The starting design is a nanobody modelled against glycine cleavage system H protein, which it meets with all three CDR loops. Every structure and binding effect described here is computed rather than measured.

Target sequence: MTKSAEELTFLDNIHYYKEHTWAMVEGNQLKIGITDFAQDNLGNIIFVELPNAGESFDKGEEFGQAESAKTVSALYMPISGEIIDVNNQLEDAPQNVNEDPYGTGWMIIVKPNNISEVSELLTKEEYINLINQ

Starting nanobody: QVQLQESGGGLVQAGGSLRLSCAASGSISGINAMGWYRQAPGKQRELVAAIRSRGGTYYANSVKGRFTISRDNAANTVYLQMNSLKPEDTAVYYCNVIRFIGFLNKDSYWGQGTQVTVSS

Here is the predicted structure of the unmutated complex.
Amino acid sequence: MTKSAEELTFLDNIHYYKEHTWAMVEGNQLKIGITDFAQDNLGNIIFVELPNAGESFDKGEEFGQAESAKTVSALYMPISGEIIDVNNQLEDAPQNVNEDPYGTGWMIIVKPNNISEVSELLTKEEYINLINQ
Amino acid sequence: QVQLQESGGGLVQAGGSLRLSCAASGSISGINAMGWYRQAPGKQRELVAAIRSRGGTYYANSVKGRFTISRDNAANTVYLQMNSLKPEDTAVYYCNVIRFIGFLNKDSYWGQGTQVTVSS
Repeated sequence: MTKSAEELTFLDNIHYYKEHTWAMVEGNQLKIGITDFAQDNLGNIIFVELPNAGESFDKGEEFGQAESAKTVSALYMPISGEIIDVNNQLEDAPQNVNEDPYGTGWMIIVKPNNISEVSELLTKEEYINLINQ
Repeated sequence: QVQLQESGGGLVQAGGSLRLSCAASGSISGINAMGWYRQAPGKQRELVAAIRSRGGTYYANSVKGRFTISRDNAANTVYLQMNSLKPEDTAVYYCNVIRFIGFLNKDSYWGQGTQVTVSS
């Protein structure tokens, strides 16, 4: 049973993508993970596959996968850029994505090709409207 | 659409080897998982082995140590090396490809199947 939007956590100061990744601007880089909505819909995550530092991806491109007991899903780039770091803790503790999706559940750090692409991402309110249909 | 071309099946004596291959063509963007299922007469189709684009593999317990899956990403082709074949490996083997099309959304494509028969 998935939670309603009122039961989920959303942060004001981050950006959201339609395929349910979030992007937090940190200087010239972006920290990326999946939203509380996405982790709730996946269920208990048992495995996360992430790219290697040095790989580049276009906006909307698959950068990884998350697997739960229920299902598996691709994870999508909210912005074009190069991977500069990955959260290796998720290899041993994938449940961090469920428990703290915006904190210890972060997935990748990206150097964007063009930081202005961030303006194309959704605000908190726009994202909540998206998931409520 | 993804089209799958399977090859490599046939008749082999117990203890022998076969190598299956499956080439994907068409709308190949977004292909992530490739693998093999098998179905013996009167049985349900079962997953034999799978490989992700980044190299992660899965094997059914009944084939571990005997079968090896590999892929050539440039050719969009998956291979199943089947060694030490047993009569219980007799089945139609189907190539399967998973194409991700969005969060929690995927399409699944199947080959026509190739017969593997292991005689005792």

Numbering runs sequentially along each chain, not by an antibody scheme. In CDR1, N32 hydrogen-bonds to target E62 and Q65. In CDR2, R52 and R54 form salt bridges with target E67 and E55, respectively. CDR3 rests F100 on target Q65, V72 and A74, and sets F103 and L104 around target L42 and S73. Each variant is built on the working design, the best one so far.

Which direction does predicted binding move with G102I? Downward. The binder's G102 hydrogen-bonds through its backbone to target Y76. A branched isoleucine may crowd the loop or restrict a shape that glycine allows, but the variant cannot be placed reliably enough to tell.

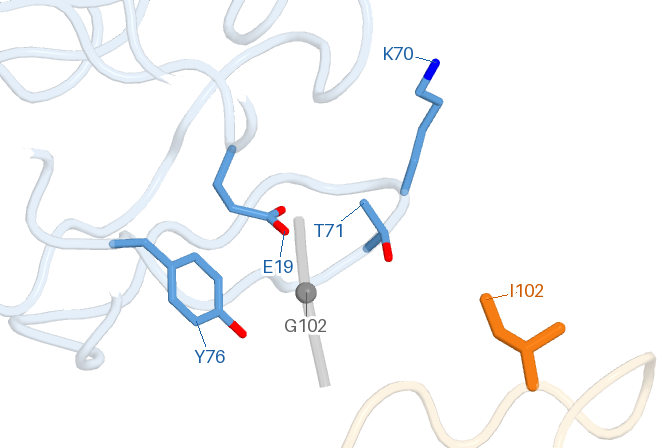
G102I laid onto the earlier pose near target E19, T71 and Y76, with the old side chain gray, the new one orange and target residues blue. In every panel, a dashed line is a polar contact in that particular model; a bond that most other predictions lack is treated as absent in the text.

Is the G102L/F103W variant predicted to be better, worse, or the same as the working design? Worse. Binder F103 lies against target H20, A38, L42 and S73, where tryptophan could be too bulky, and the neighboring glycine is replaced again. The new pose is uncertain, and either swap could be responsible.

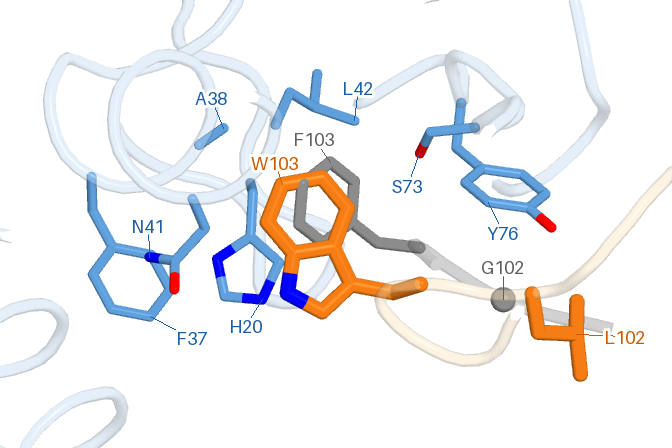
G102L/F103W with target H20, A38, L42, S73 and Y76.

True or false: R54G/L104F would boost predicted affinity? False; it goes down. Glycine cannot make binder R54's salt bridge to target E55, while phenylalanine puts a rigid ring where L104 meets target N41, L42 and S73. No dependable pose emerges, and the effects cannot be separated.

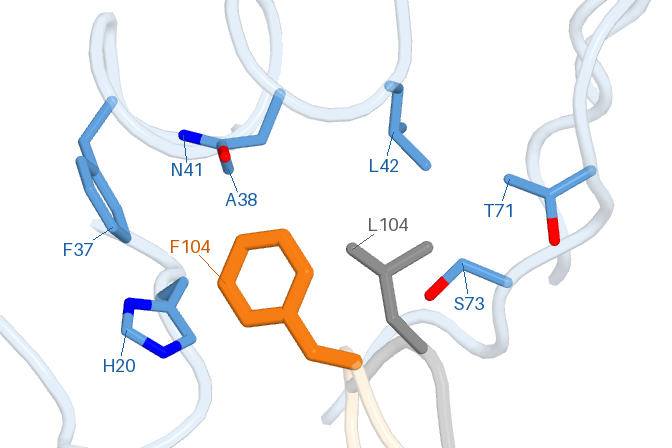
L104F with target N41, L42 and S73.

Does I101F damage the interface? No, predicted binding holds. Isoleucine and phenylalanine both only graze target Y76. Elsewhere, binder R52 and G56 gain contact with target E49 and binder F100 with target S73, while binder L104 slips off target L42. With no net benefit, the working design keeps I101.

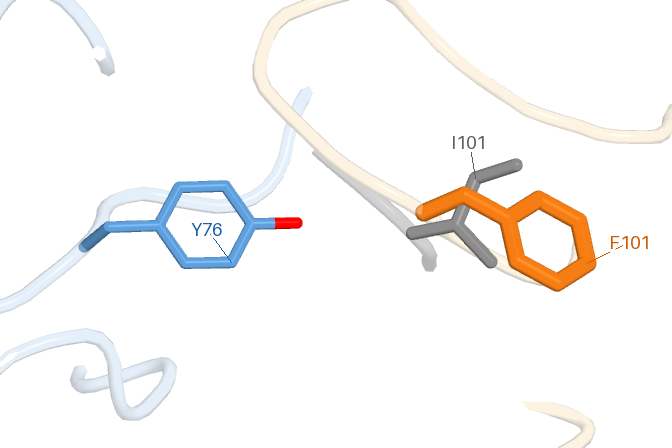
I101F beside target Y76.

Where does F103E/L104I land relative to the working design? Below it, in the prediction. Glutamate brings a charge to the ring's site beside nonpolar target A38 and L42, and isoleucine moves the neighboring side chain's branch toward the backbone. Either might spoil the fit, though the variant's placement is unresolved.

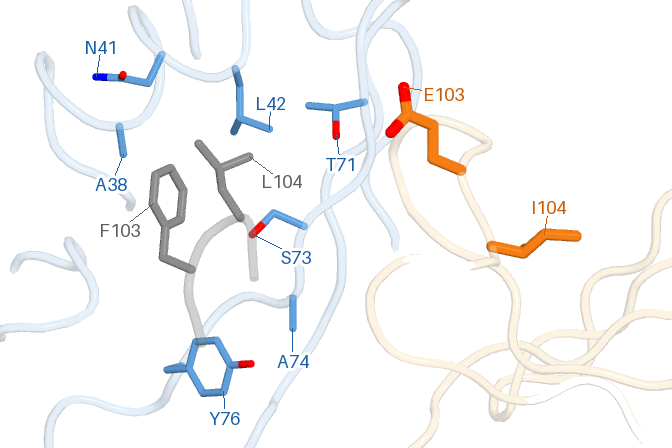
F103E/L104I laid onto the earlier pose, with target A38, N41, L42 and S73.

Could F103N weaken the interaction? Yes, it is predicted to. This lone swap shows that the binder's side chain at 103 matters. Small, polar asparagine probably cannot cover target H20, A38 and L42 as the ring does, although its own contacts are uncertain.

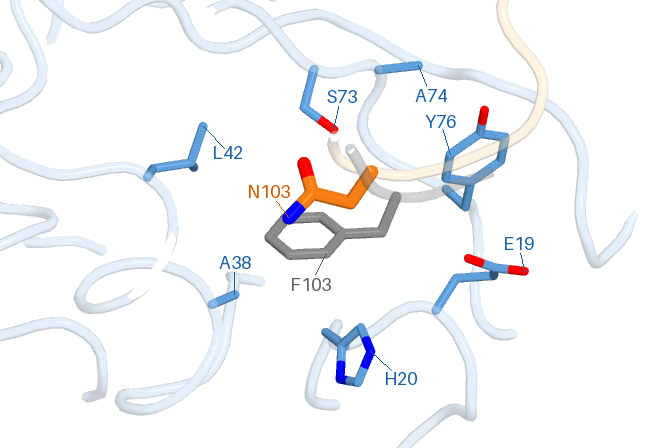
F103N laid onto the earlier pose, with target H20, A38, L42 and S73.

Which way does computed binding move with L104G? Downward. Glycine removes the side chain that rests on target N41, L42 and S73. Its flexibility might also loosen the backbone hydrogen bond to target S73, but there is no trustworthy pose to confirm this.

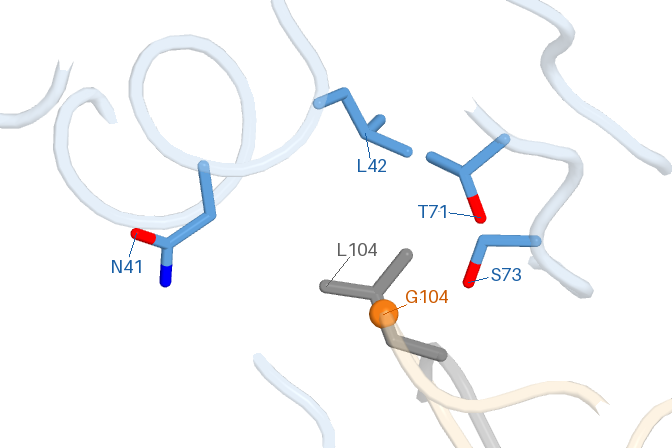
L104G with target N41, L42, T71 and S73.

Is L104V expected to bind better, worse, or the same? Worse, and its pose is in doubt. Valine is still hydrophobic, but it is shorter and branches earlier. This suggests that the patch around target L42 favors leucine's reach and shape.

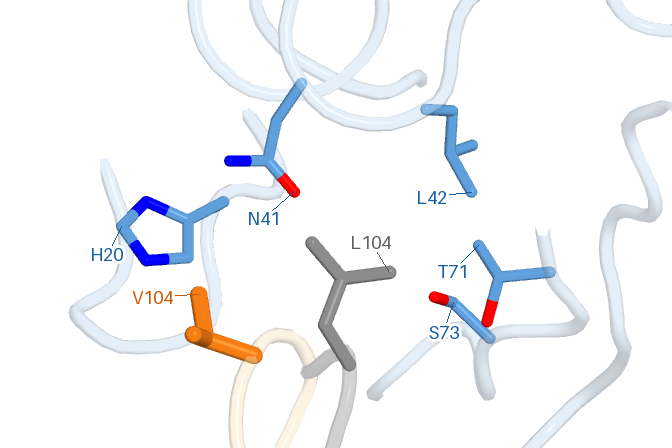
L104V with target N41, L42, T71 and S73.

True or false: G56S would raise predicted affinity? True, it goes up. Binder G56 has no lasting contact with the target, whereas serine hydrogen-bonds to target E49. A small hydroxyl suits that carboxylate and plausibly explains the gain. Binder F100 also picks up contact with target S73. G56S enters the working design.

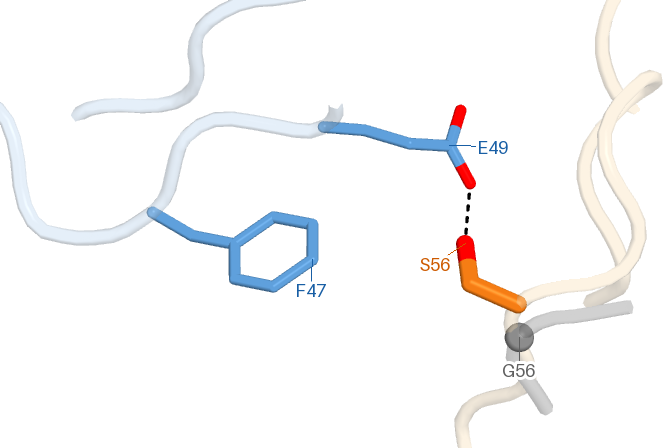
G56S beside target F47 and E49.

Does F103L damage the interface? Yes, predicted binding suffers badly, and the variant has no reliable placement. Leucine is nonpolar like phenylalanine, so hydrophobicity alone seems insufficient. The site lined by target H20, A38, L42 and S73 appears to prefer a broad, flat ring.

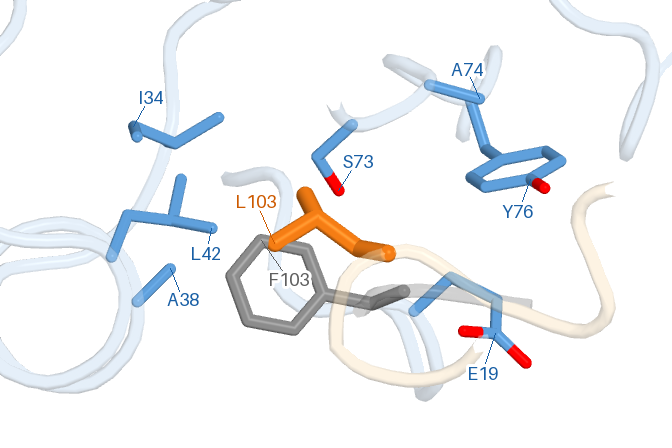
F103L with target E19, A38, L42 and S73.

Where does A33R/R52Y land relative to the working design? Far above it, by prediction. Beforehand, binder A33 makes no steady contact, while R52 pairs with target E67 and touches target E49 and Q65. Now binder R33 supplies the salt bridge to E67 and leans on target V72. Binder Y52 spreads across target F47, E49, Q65 and E67, hydrogen-bonding to the last.

Nearby, binder L47, S53 and R54 gain contacts with target E67, Q65 and E49, respectively. The swaps appear complementary, one preserving the charge pair while the other adds aromatic packing, but neither is tried alone. Both are carried forward.

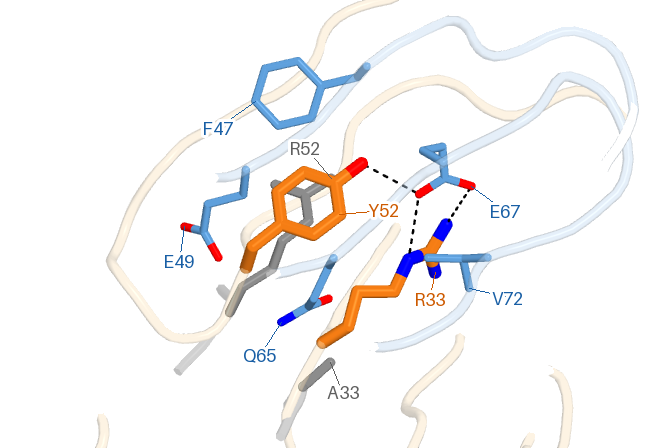
A33R/R52Y with target F47, E49, Q65, E67 and V72.

Could S53Q/R54H weaken the interaction? Yes, that is the prediction. Binder S53 hydrogen-bonds to target Q65, and binder R54 engages target E49, P51 and E55. Their replacements merely brush the surface, and binder S56 loses its hydrogen bonds to target E49. Shorter, mostly neutral histidine is probably a poor partner for target E55, though glutamine's bulk may also contribute.

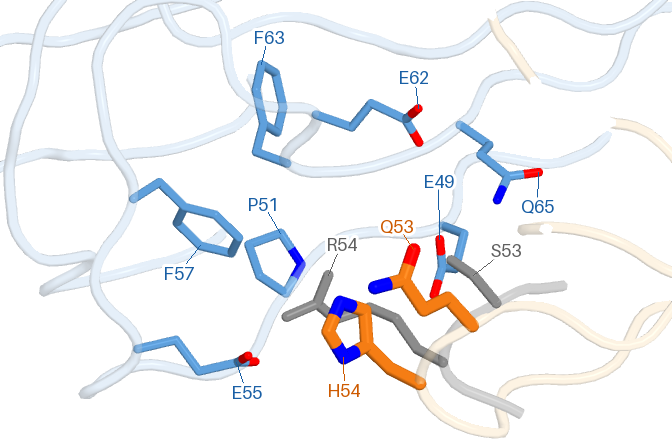
S53Q/R54H with target E49, P51, E55, E62 and Q65.

Which direction does predicted binding move with I101L? Nowhere; it stays flat. Either side chain only skims target Y76, so moving the branch presumably changes little. The swap is not kept.

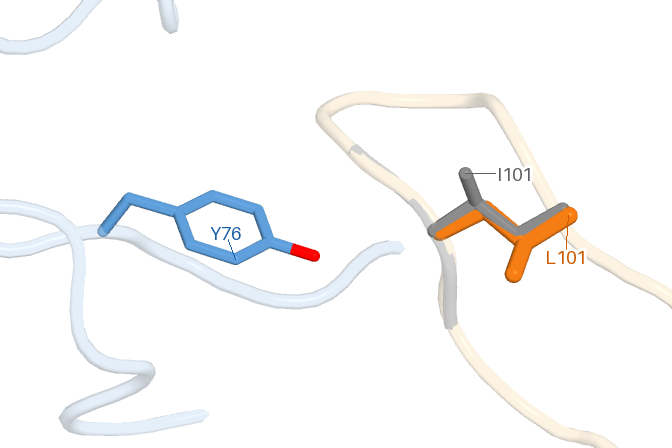
I101L beside target Y76.

Is Y52G/F103K modelled as better, worse, or the same as the working design? Far worse. Glycine gives up the tyrosine's packing and its hydrogen bond to target E67, while lysine ends up near the like charge of target K18. Binder I31 gains contacts around target Q65, but binder N32, R33 and L47 lose theirs with target E62, V72 and E67, respectively. Lost packing and repulsion may both contribute.

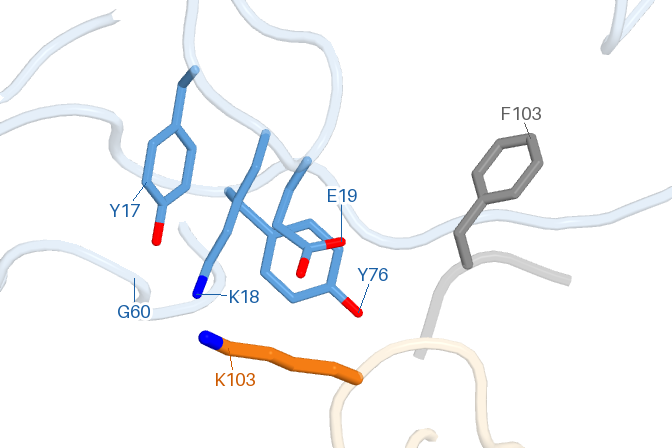
F103K with the old binder laid onto the new pose, near target Y17, K18 and E19.

True or false: S53G would boost computed affinity? True, it rises. The binder trades serine's hydrogen bond with target Q65 for a backbone hydrogen bond to target E49. Binder N32 now bonds to target Q65, and binder K106 to the backbone of target V72. Glycine may let CDR2 settle more closely against the target's strand. S53G joins the working design.

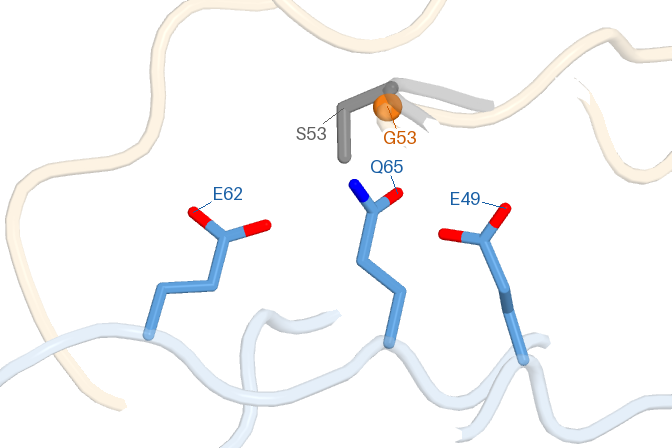
S53G with target E49, E62 and Q65.

Does R33E damage the interface? Yes, predicted binding falls sharply. The salt bridge to target E67 gives way to neighboring negative charges, which likely repel, and the packing against target V72 disappears. The hydrogen bonds just gained by binder N32, G53 and K106 go too.

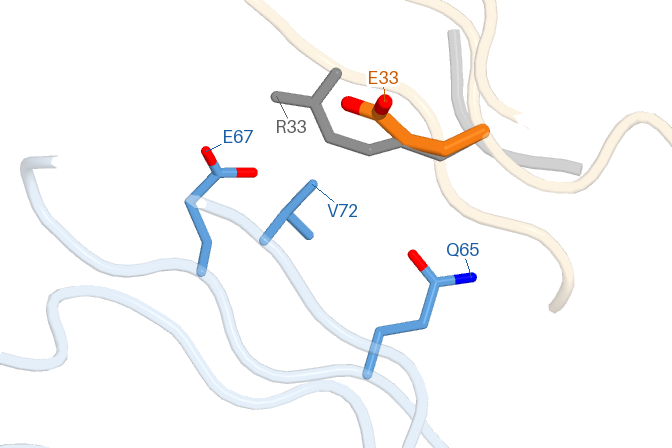
R33E with target Q65, E67 and V72.

Where does R54P/L104I land relative to the working design? It is predicted to fall below it. Proline still touches target E49 but, lacking both a charge and a backbone NH, loses the salt bridge to target E55 and the hydrogen bond to E49. Binder G53 and G55 also lose their bonds to that glutamate. Isoleucine meets target F37 instead of leucine's partners. Added contacts from binder F103 apparently do not compensate, and either swap may cause the decline.

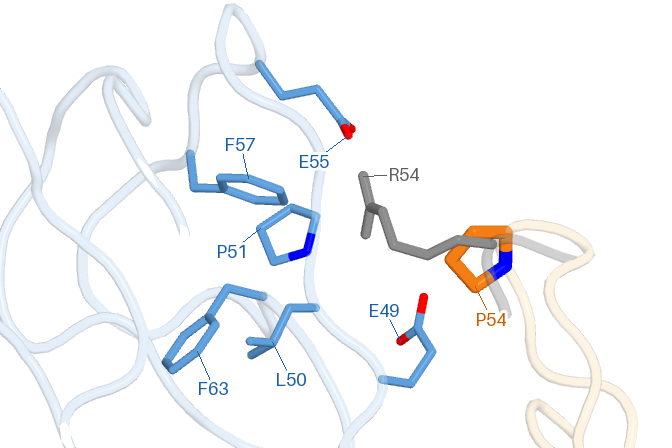
R54P with target E49, P51 and E55.

Could I101L weaken the interaction in the present working design? Unlikely; predicted binding stays similar. Contact with target Y76 is again marginal before and after, which probably explains the tolerance. I101 stays.

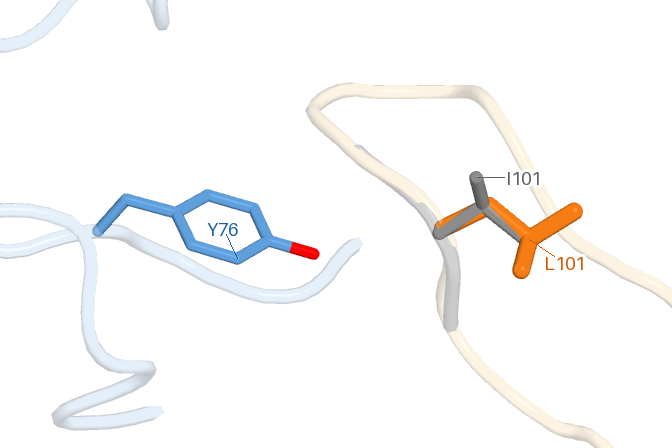
I101L next to target Y76.

The best design overall carries A33R/R52Y/S53G/G56S. It is predicted to bind far better than the start, and its interface is modelled with confidence.

Final nanobody: QVQLQESGGGLVQAGGSLRLSCAASGSISGINRMGWYRQAPGKQRELVAAIYGRGSTYYANSVKGRFTISRDNAANTVYLQMNSLKPEDTAVYYCNVIRFIGFLNKDSYWGQGTQVTVSS

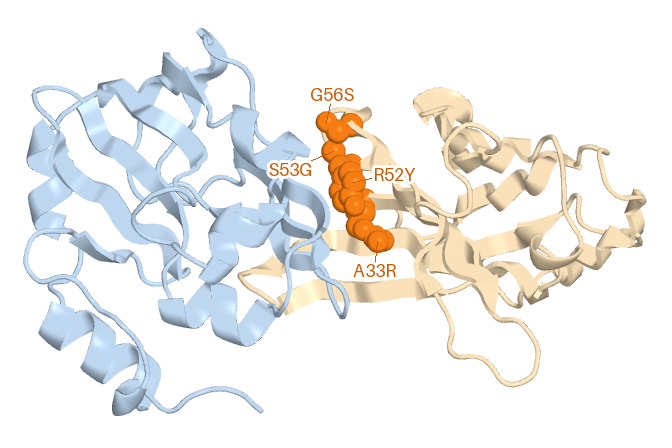
The whole final complex, with the target pale blue, the binder pale orange and side chains that differ from the start as orange spheres.

The predictions favor a binder that meets this target's acidic strands with well-placed positive charges and hydrogen bonds. That means binder R33 facing target E67, binder R54 facing target E55, and, alongside R33, a tyrosine at 52 covering target F47, E49, Q65 and E67. Small CDR2 residues, glycine at 53 and serine at 56, suit a loop that holds target E49 through its backbone and a hydroxyl.

In CDR3, the predictions favor glycine at 102, phenylalanine at 103 and leucine at 104, the latter two packed around target L42 and S73. Binder N32, Y58, F100 and K106 also make contacts but are never varied, while position 101 accepts the hydrophobic swaps tried without gaining from them. The changes to avoid are a negative charge near target E67, a bulky branched residue at 102, loss of the ring at 103 and a shorter side chain at 104. Replacing binder R54 or Y52 also looks unfavorable, although that evidence comes only from paired swaps.